Student: The target is a putative acyl-CoA thioester hydrolase from Sphingomonadaceae, possibly just one domain of it: MLFGGTALSLMGEAAFIAASHHARAAVVMARSEQIAFHHPVSVGQLVELHAYVTRDGRSSMTVEVEMISETLSTGYRSQAVKGQFEMVSVDEHGKPKPYRPQT

The starting minibinder is: SPRLYVATVRLRRRGGEEERVVALALLVPESTSLEEVESILRAAARRVAREEAEELDADIDVDMEAYLADGDEEGDEPLFRFTGSQ

Backbone model:
Amino acid sequence: MLFGGTALSLMGEAAFIAASHHARAAVVMARSEQIAFHHPVSVGQLVELHAYVTRDGRSSMTVEVEMISETLSTGYRSQAVKGQFEMVSVDEHGKPKPYRPQT
Amino acid sequence: SPRLYVATVRLRRRGGEEERVVALALLVPESTSLEEVESILRAAARRVAREEAEELDADIDVDMEAYLADGDEEGDEPLFRFTGSQ
């Protein structure tokens, strides 16, 4: 059984990974778009999630995630589904913390 | 019931400081062997790395770690890992 929330969770995880690597710090998600429900993951599919930091703020960043599904039996690849995530670099108390972008 | 496997693929241009991350998710029947899962994910990681190398006209180092998404019973070690270059 496949949930629409499963696809959103994957996109959010990709955003967390990209943001934490970019900021070299712990991050939290402040805001997300809910578009994953339009493109669920099915049995026999491989999903690629490409995450890009597209904007830097002082402690925040915007991560754009593209999700592409491939049907293993045919090699067919879907058109990408995109989402945007606002991520915030935080200290050990969960408070926003300025970061230095990875160059 | 089907099984969900996830992987992180870290891509780094040789000599560069920037690392790009691609996540993979694979949903397959429970009967699918771990050997087949590993083969599928390795092929995907190699393809993604090759595409990055071609796009950047550069050597790309790849480091993939894979996990069972619902395998929270024991350990944080990956089920398998792949490292290489393209």

Where do they meet?

Tutor: The binder's second strand pairs with the target's backbone at Gly44, Gln45, Val47 and Leu49. Its side chains reach a target helix carrying Leu10 and Ile17 and a loop around Val43, while the binder's first helix faces the target's Glu48, Glu70 and Leu72. Every structure and outcome here is computed, and none is measured.

Student: Round 1 makes the substitutions L27V, P29V and V48I. Binder Leu27 rests on the target's Val41, Ser42 and Val43, Pro29 on Val43, and Val48 grazes the target's Glu48 and His50. What happens?

Tutor: The set is predicted to be neutral, so the start remains the baseline. Val27 keeps its backbone hydrogen bonds but loses target Val41, Val29 only brushes Val43, and Ile48 settles against Glu48. Small losses and gains may cancel.

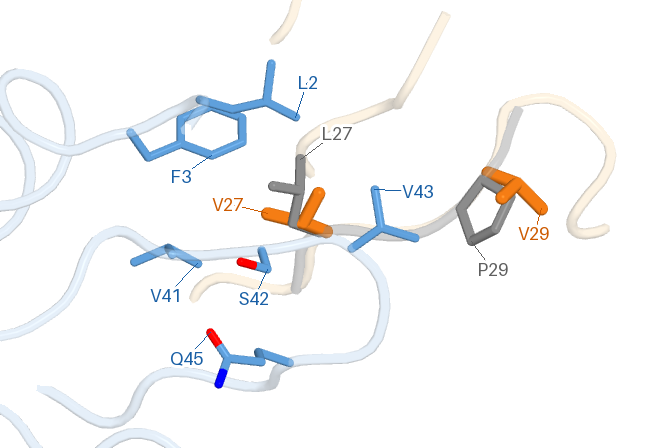
L27V and P29V near target Val41, Ser42 and Val43, with old side chains gray, new ones orange and target residues blue. Throughout, dashed lines are the polar contacts of just the one model drawn; only those that persist from model to model count as bonds in the text.

Student: What about P2I? Binder Pro2 also leans on target Val43.

Tutor: It scores below the baseline. Ile2 still touches Val43, so the contacts don't explain the drop.

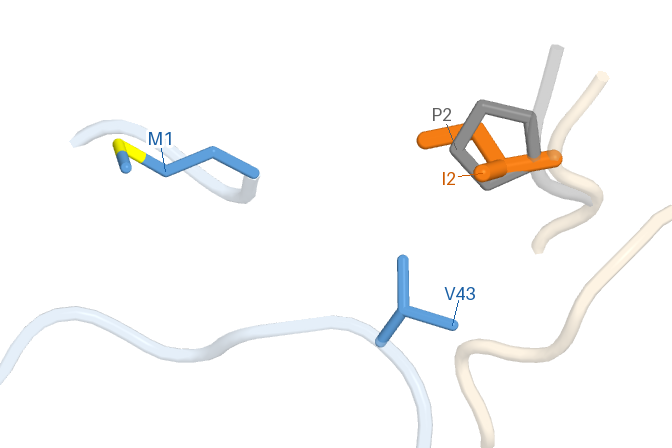
P2I beside target Met1 and Val43.

Student: Next come L26K, V28D and R47N. Binder Leu26 lies on target Leu46, Val28 skims Val43, Gly44 and Leu72, and Arg47 forms salt bridges with Glu48 and Glu70.

Tutor: This is predicted to be strongly deleterious, and no reliable placement of the binder emerges. Putting charges against a largely nonpolar patch could be costly, but the three substitutions can't be judged separately.

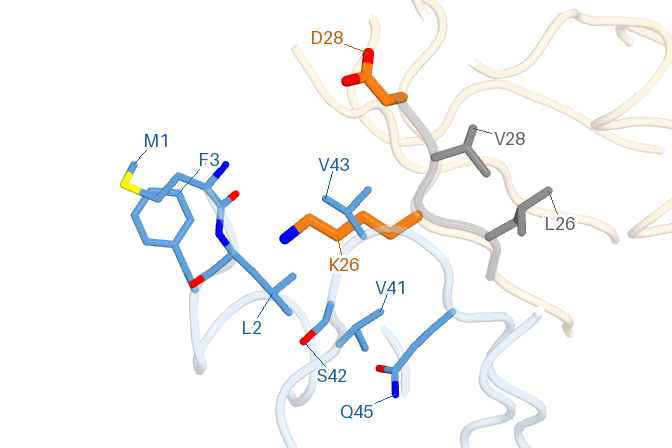
L26K and V28D, laid onto the earlier design's pose, near target Val41, Ser42, Val43 and Gln45.

Student: Round 4 combines A23L, L27F and D63T. Binder Ala23 touches target Leu49, Leu27 sits on the Val43 loop, and Asp63 has no lasting contact.

Tutor: The variant is predicted to bind more tightly, and all three substitutions enter the baseline. Leu23 reaches the target's Leu10, Glu13 and Ala14 as well as Leu49. Phe27 trades Val41 for the target's Leu2, and both positions keep their backbone hydrogen bonds. Thr63 stays clear of the target. The larger side chains plausibly fill space better, though neither is tested alone.

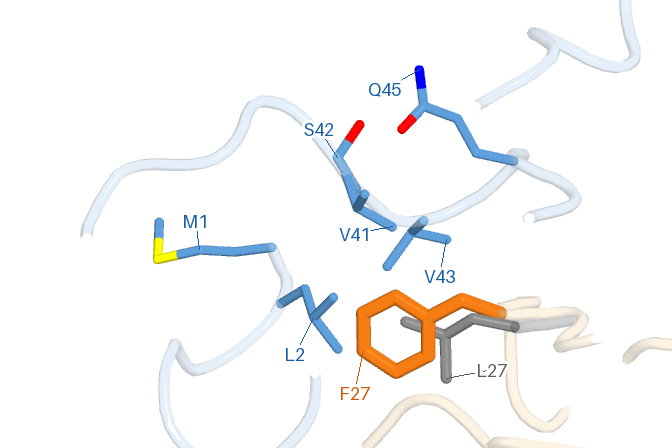
L27F among target Met1, Leu2, Ser42 and Val43.

Student: And E73R, at a binder loop position with no stable target contact?

Tutor: It scores level with the baseline and isn't kept. Arg73 forms a salt bridge with target Glu13, but such a pair may only repay the cost of shedding water and ordering a flexible side chain.

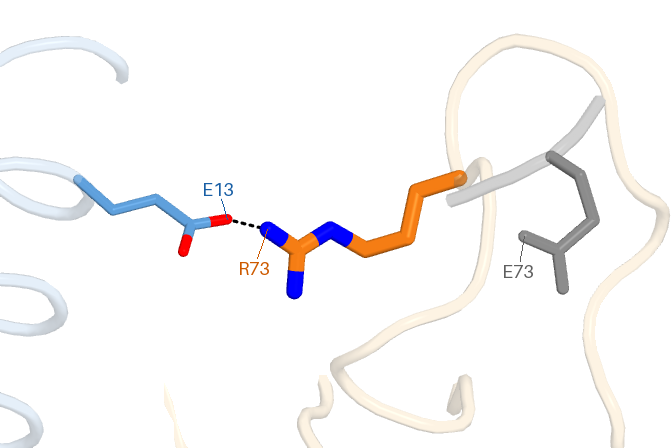
E73R near target Glu13, with the old binder laid onto the new pose.

Student: How does R20K fare? In the current baseline, binder Arg20 only grazes target His50 and Tyr52.

Tutor: It comes out ahead in the prediction and is carried forward. Lys20 itself has no persistent contact. Elsewhere, binder Leu4 gains target Leu2 and Val6 gains Leu10, while binder Glu19 loses its hydrogen bond to His21 and Ala25 leaves Leu10. The benefit may come indirectly, from a shift in how the binder sits.

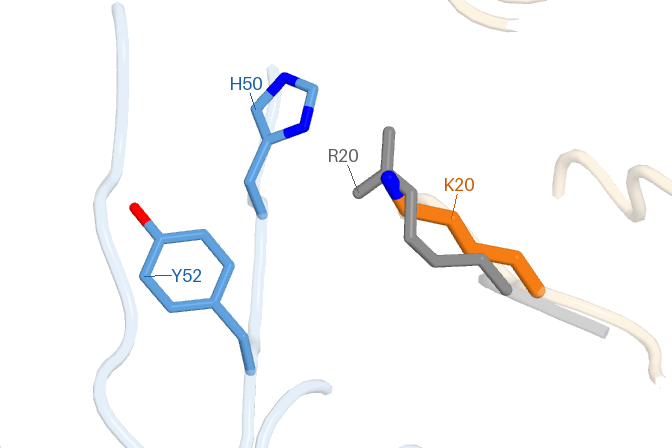
R20K near target His50 and Tyr52.

Student: Round 7 is V22H. Binder Val22 lies against target His50.

Tutor: The prediction is essentially unchanged, and Val22 stays. His22 merely brushes target Leu49, while binder Phe27 picks up Val41. The His50 contact seems dispensable, or its loss is offset.

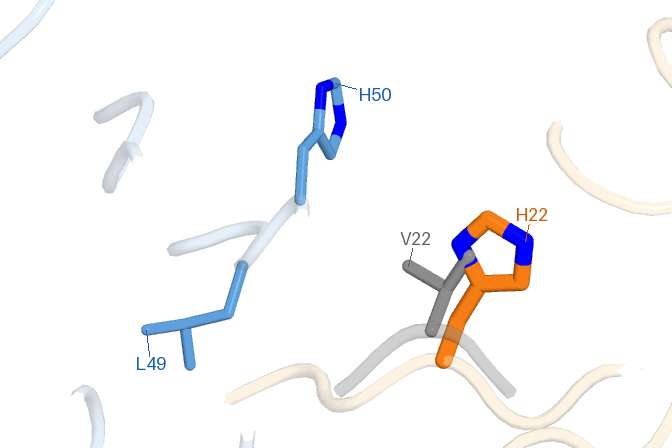
V22H beside target Leu49 and His50.

Student: Then R47Q. Binder Arg47 pairs with target Glu48 and Glu70, and is also close to the target's Arg77.

Tutor: This is predicted to be neutral, so the baseline keeps arginine. Gln47 holds no regular contact, and Phe27 again gains target Val41. Losing the salt bridges may be balanced by relief from Arg77's like charge. It also suggests that their loss alone doesn't account for round 3.

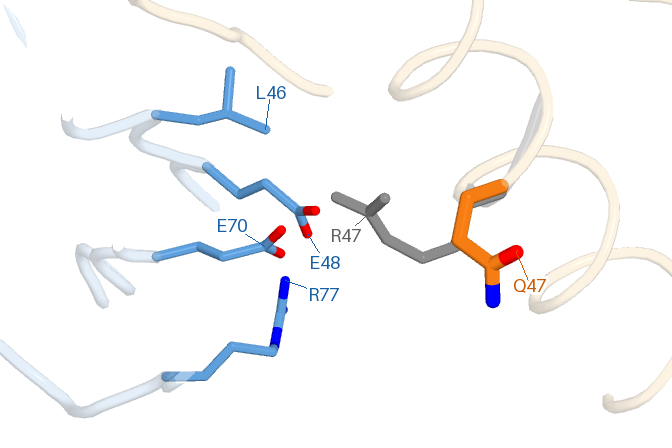
R47Q facing target Glu48, Glu70 and Arg77.

Student: What does V21I do, given that binder Val21 sits on target Ile17?

Tutor: It comes out even and isn't adopted. Ile21 keeps Ile17 and extends to target His21, but binder Val6 loses Leu10. The extra carbon apparently redistributes packing without improving it.

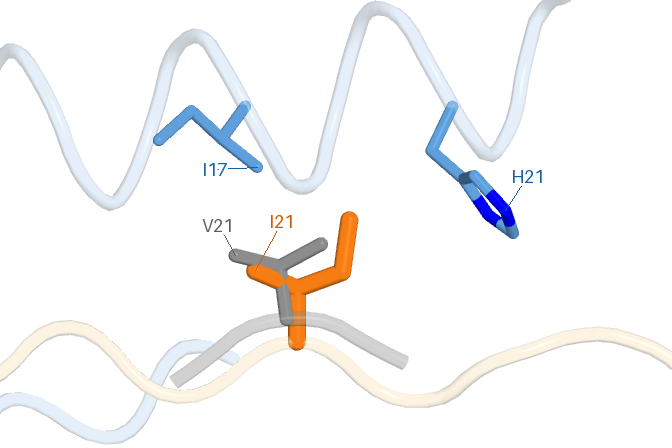
V21I against target Ile17 and His21.

Student: Round 10 tries L4E. Binder Leu4, on the first strand, touches target Leu2.

Tutor: The variant is predicted to bind more weakly. Glu4 loses Leu2 and only skims target Leu10. Its neighbors rearrange too: binder Val6 leaves Leu10, and Phe27 exchanges Met1 and Ser42 for Leu10 and Val41. A carboxylate is probably a poor fit in this hydrophobic cluster.

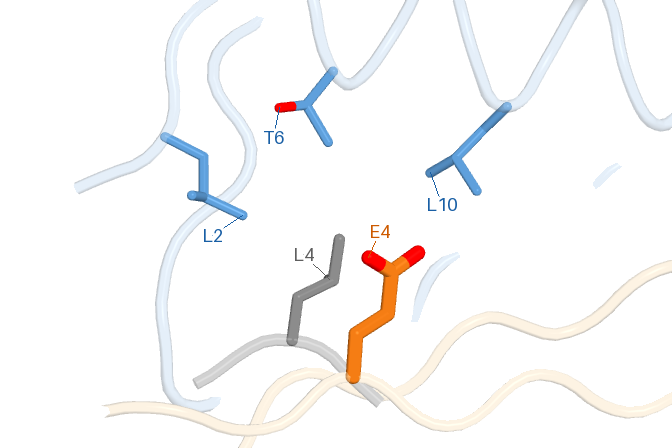
L4E near target Leu2, Thr6 and Leu10.

Student: And L26Y? Binder Leu26 now contacts target Leu46 and Leu72.

Tutor: It scores about the same, and Leu26 remains. Tyr26 covers both target leucines and adds Gln45. An aromatic ring seems able to do the same nonpolar job.

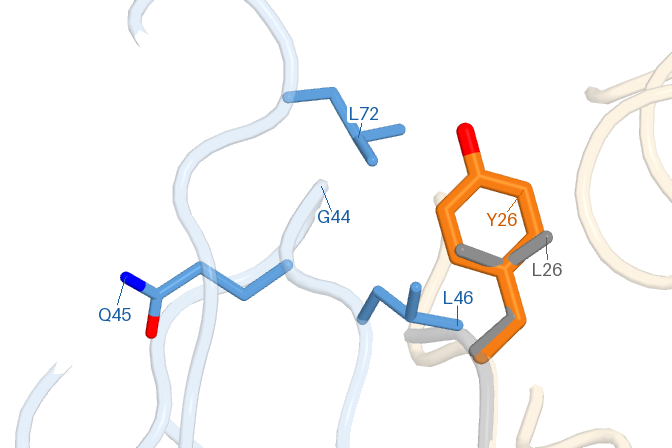
L26Y beside target Gln45, Leu46 and Leu72.

Student: T63D restores the binder's original residue, at a position with no settled target contact.

Tutor: The reversal is predicted to be neutral, and Thr63 is retained. Asp63 doesn't engage the target either. That points to Leu23, Phe27 or both as the source of the gain in round 4.

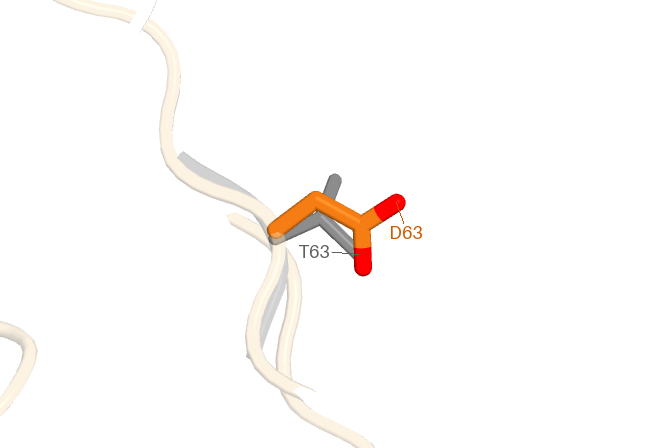
T63D, with no target residue close enough to be drawn.

Student: What about E18D? Binder Glu18 sits in a loop, just brushing target Gln102 and Thr103.

Tutor: It comes out neither ahead nor behind, leaving the baseline as it is. Asp18 grazes target Arg24 instead. Both contacts are probably too faint to matter.

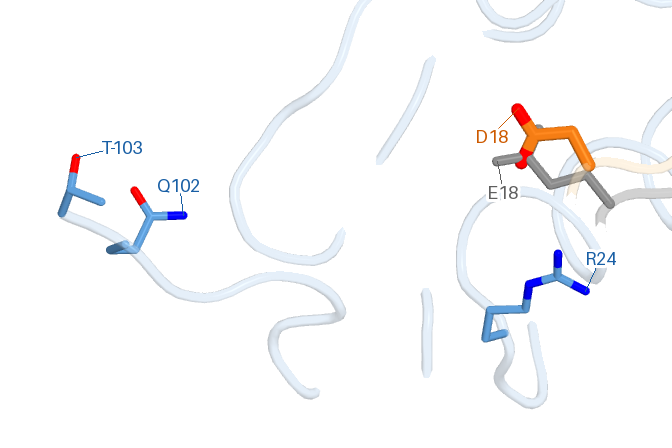
E18D near target Arg24, Gln102 and Thr103.

Student: Round 14 is P29S, where binder Pro29 rests on target Val43.

Tutor: The prediction hardly moves, and proline stays. Ser29 has only a glancing contact with Val43, as Val29 does in round 1, so close packing here appears optional.

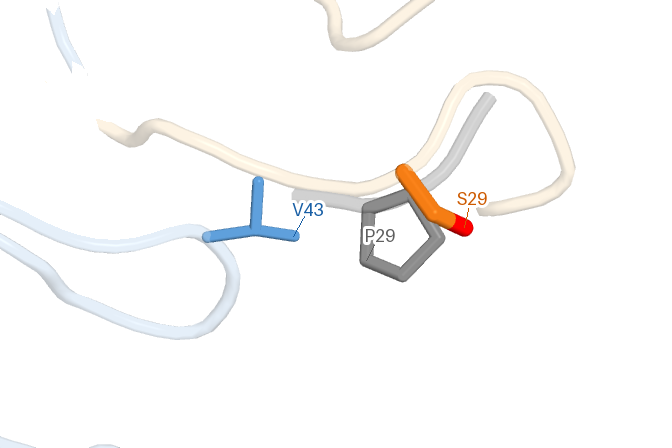
P29S next to target Val43.

Student: How about A25K? Binder Ala25 hydrogen-bonds through its backbone to target Val47.

Tutor: It is predicted to be deleterious. Lys25 keeps that bond, lies on target Leu10 and forms a salt bridge with Glu13. Binder Lys20 also gains His50, and Val21 gains target Ala18. However, binder Leu4, Val6 and Leu26 lose the target's Leu2, Leu10 and Leu72, respectively. The long side chain likely displaces packing worth more than the new contacts.

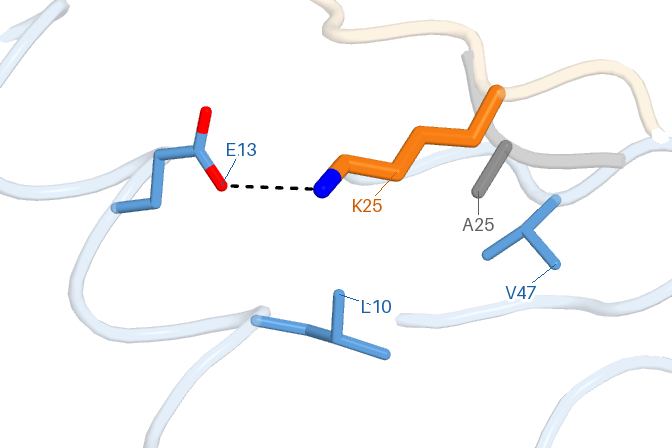
A25K among target Leu10, Glu13 and Val47.

Student: And E18Y, replacing the binder glutamate that skims target Gln102 and Thr103?

Tutor: It scores on a par with the baseline and is set aside. Tyr18 only brushes Thr103. Along with the aspartate result, this suggests the loop position has little to grip.

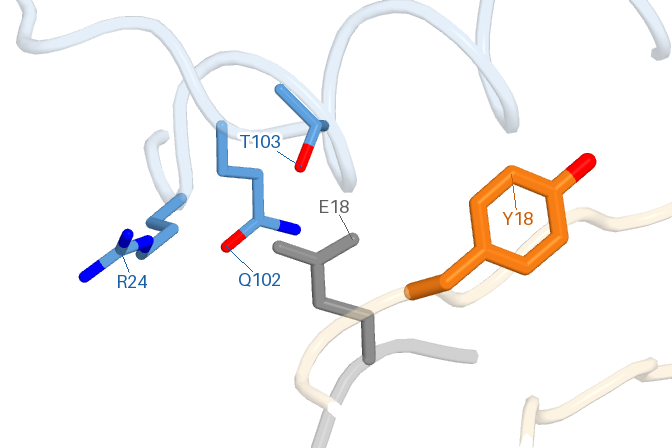
E18Y near target Arg24, Gln102 and Thr103.

Student: Round 17 makes L23K. In the baseline, binder Leu23 contacts target Glu13, Ala14, Ile17 and Leu49.

Tutor: This is predicted to be neutral, and leucine is kept. Lys23 preserves those contacts and the backbone bond to Leu49, and adds a salt bridge with Glu13. Binder Val6 loses Leu10 while Phe27 gains Val41. Lysine's hydrocarbon stem probably stands in for leucine, with its charged tip accommodated by the glutamate.

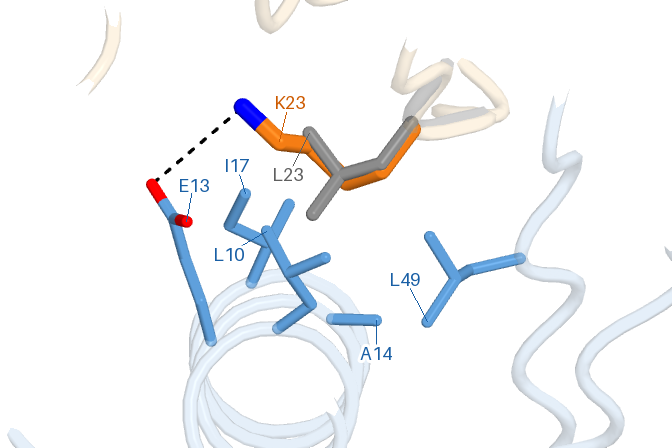
L23K among target Glu13, Ala14, Ile17 and Leu49.

Student: What about L4Y, V28Y and R47K together? Binder Leu4 touches target Leu2, Val28 grazes Val43, Gly44 and Leu72, and Arg47 pairs with Glu48 and Glu70.

Tutor: The combination comes out behind in the prediction. Tyr4 meets target Thr6 in place of Leu2. Tyr28 lies on Gly44 and Leu72, while binder Leu26 loses Leu72. Lys47 keeps the Glu48 bridge and stays near Arg77, but drops Glu70. The loss of Leu2 echoes L4E, though no single substitution can be blamed.

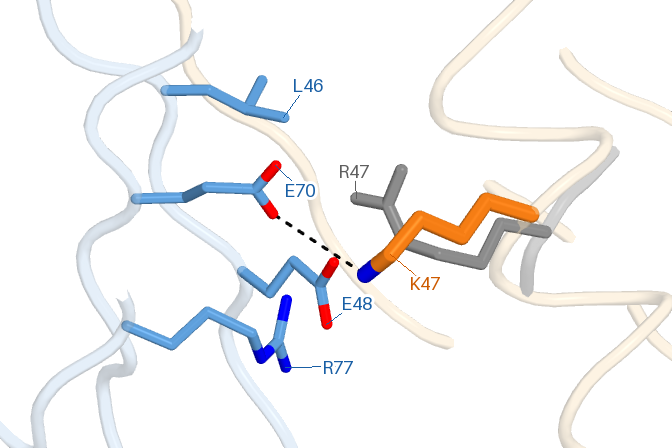
R47K facing target Glu48, Glu70 and Arg77.

Student: Which design is best overall?

Tutor: The baseline from round 6, carrying R20K, A23L, L27F and D63T. It scores far above the start, and its predicted interface is confident: SPRLYVATVRLRRRGGEEEKVVLLALFVPESTSLEEVESILRAAARRVAREEAEELDADIDVTMEAYLADGDEEGDEPLFRFTGSQ

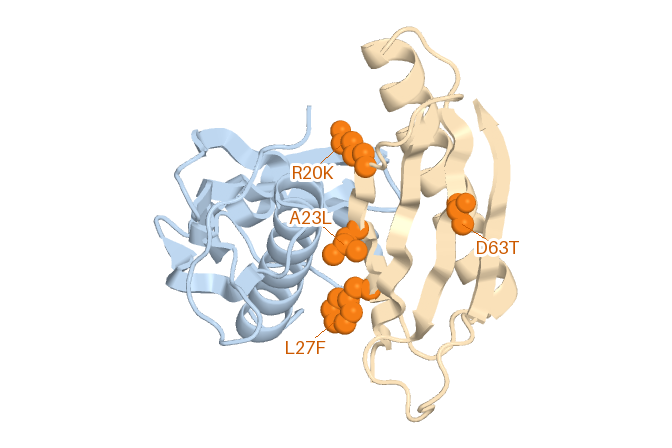
The whole final complex, with the target pale blue, the binder pale orange and side chains that differ from the start as orange spheres.

Student: So what does this target want from a binder?

Tutor: The predictions favor a strand whose backbone pairs with the target through binder positions 23, 25 and 27, supported by nonpolar packing. Position 23 suits a side chain long enough to reach the target helix, either leucine or lysine. Position 25 does better with alanine than lysine. Phenylalanine at 27 and leucine at 4 cover the region around target Leu2 and Val43, with Val6 on Leu10. Leucine or tyrosine at 26 covers target Leu46 and Leu72, and valine or isoleucine at 21 covers Ile17. Proline is preferred to isoleucine at 2 and lysine to arginine at 20, for reasons that are less clear. Binder positions 18, 22, 29, 47 and 63 tolerate the single substitutions tried.

The predictions argue against glutamate at 4, a long charged residue at 25 and, less certainly, charges at 26 and 28. None of the added salt bridges to target Glu13 brings a predicted gain, so they are a poor reason to disturb the hydrophobic packing.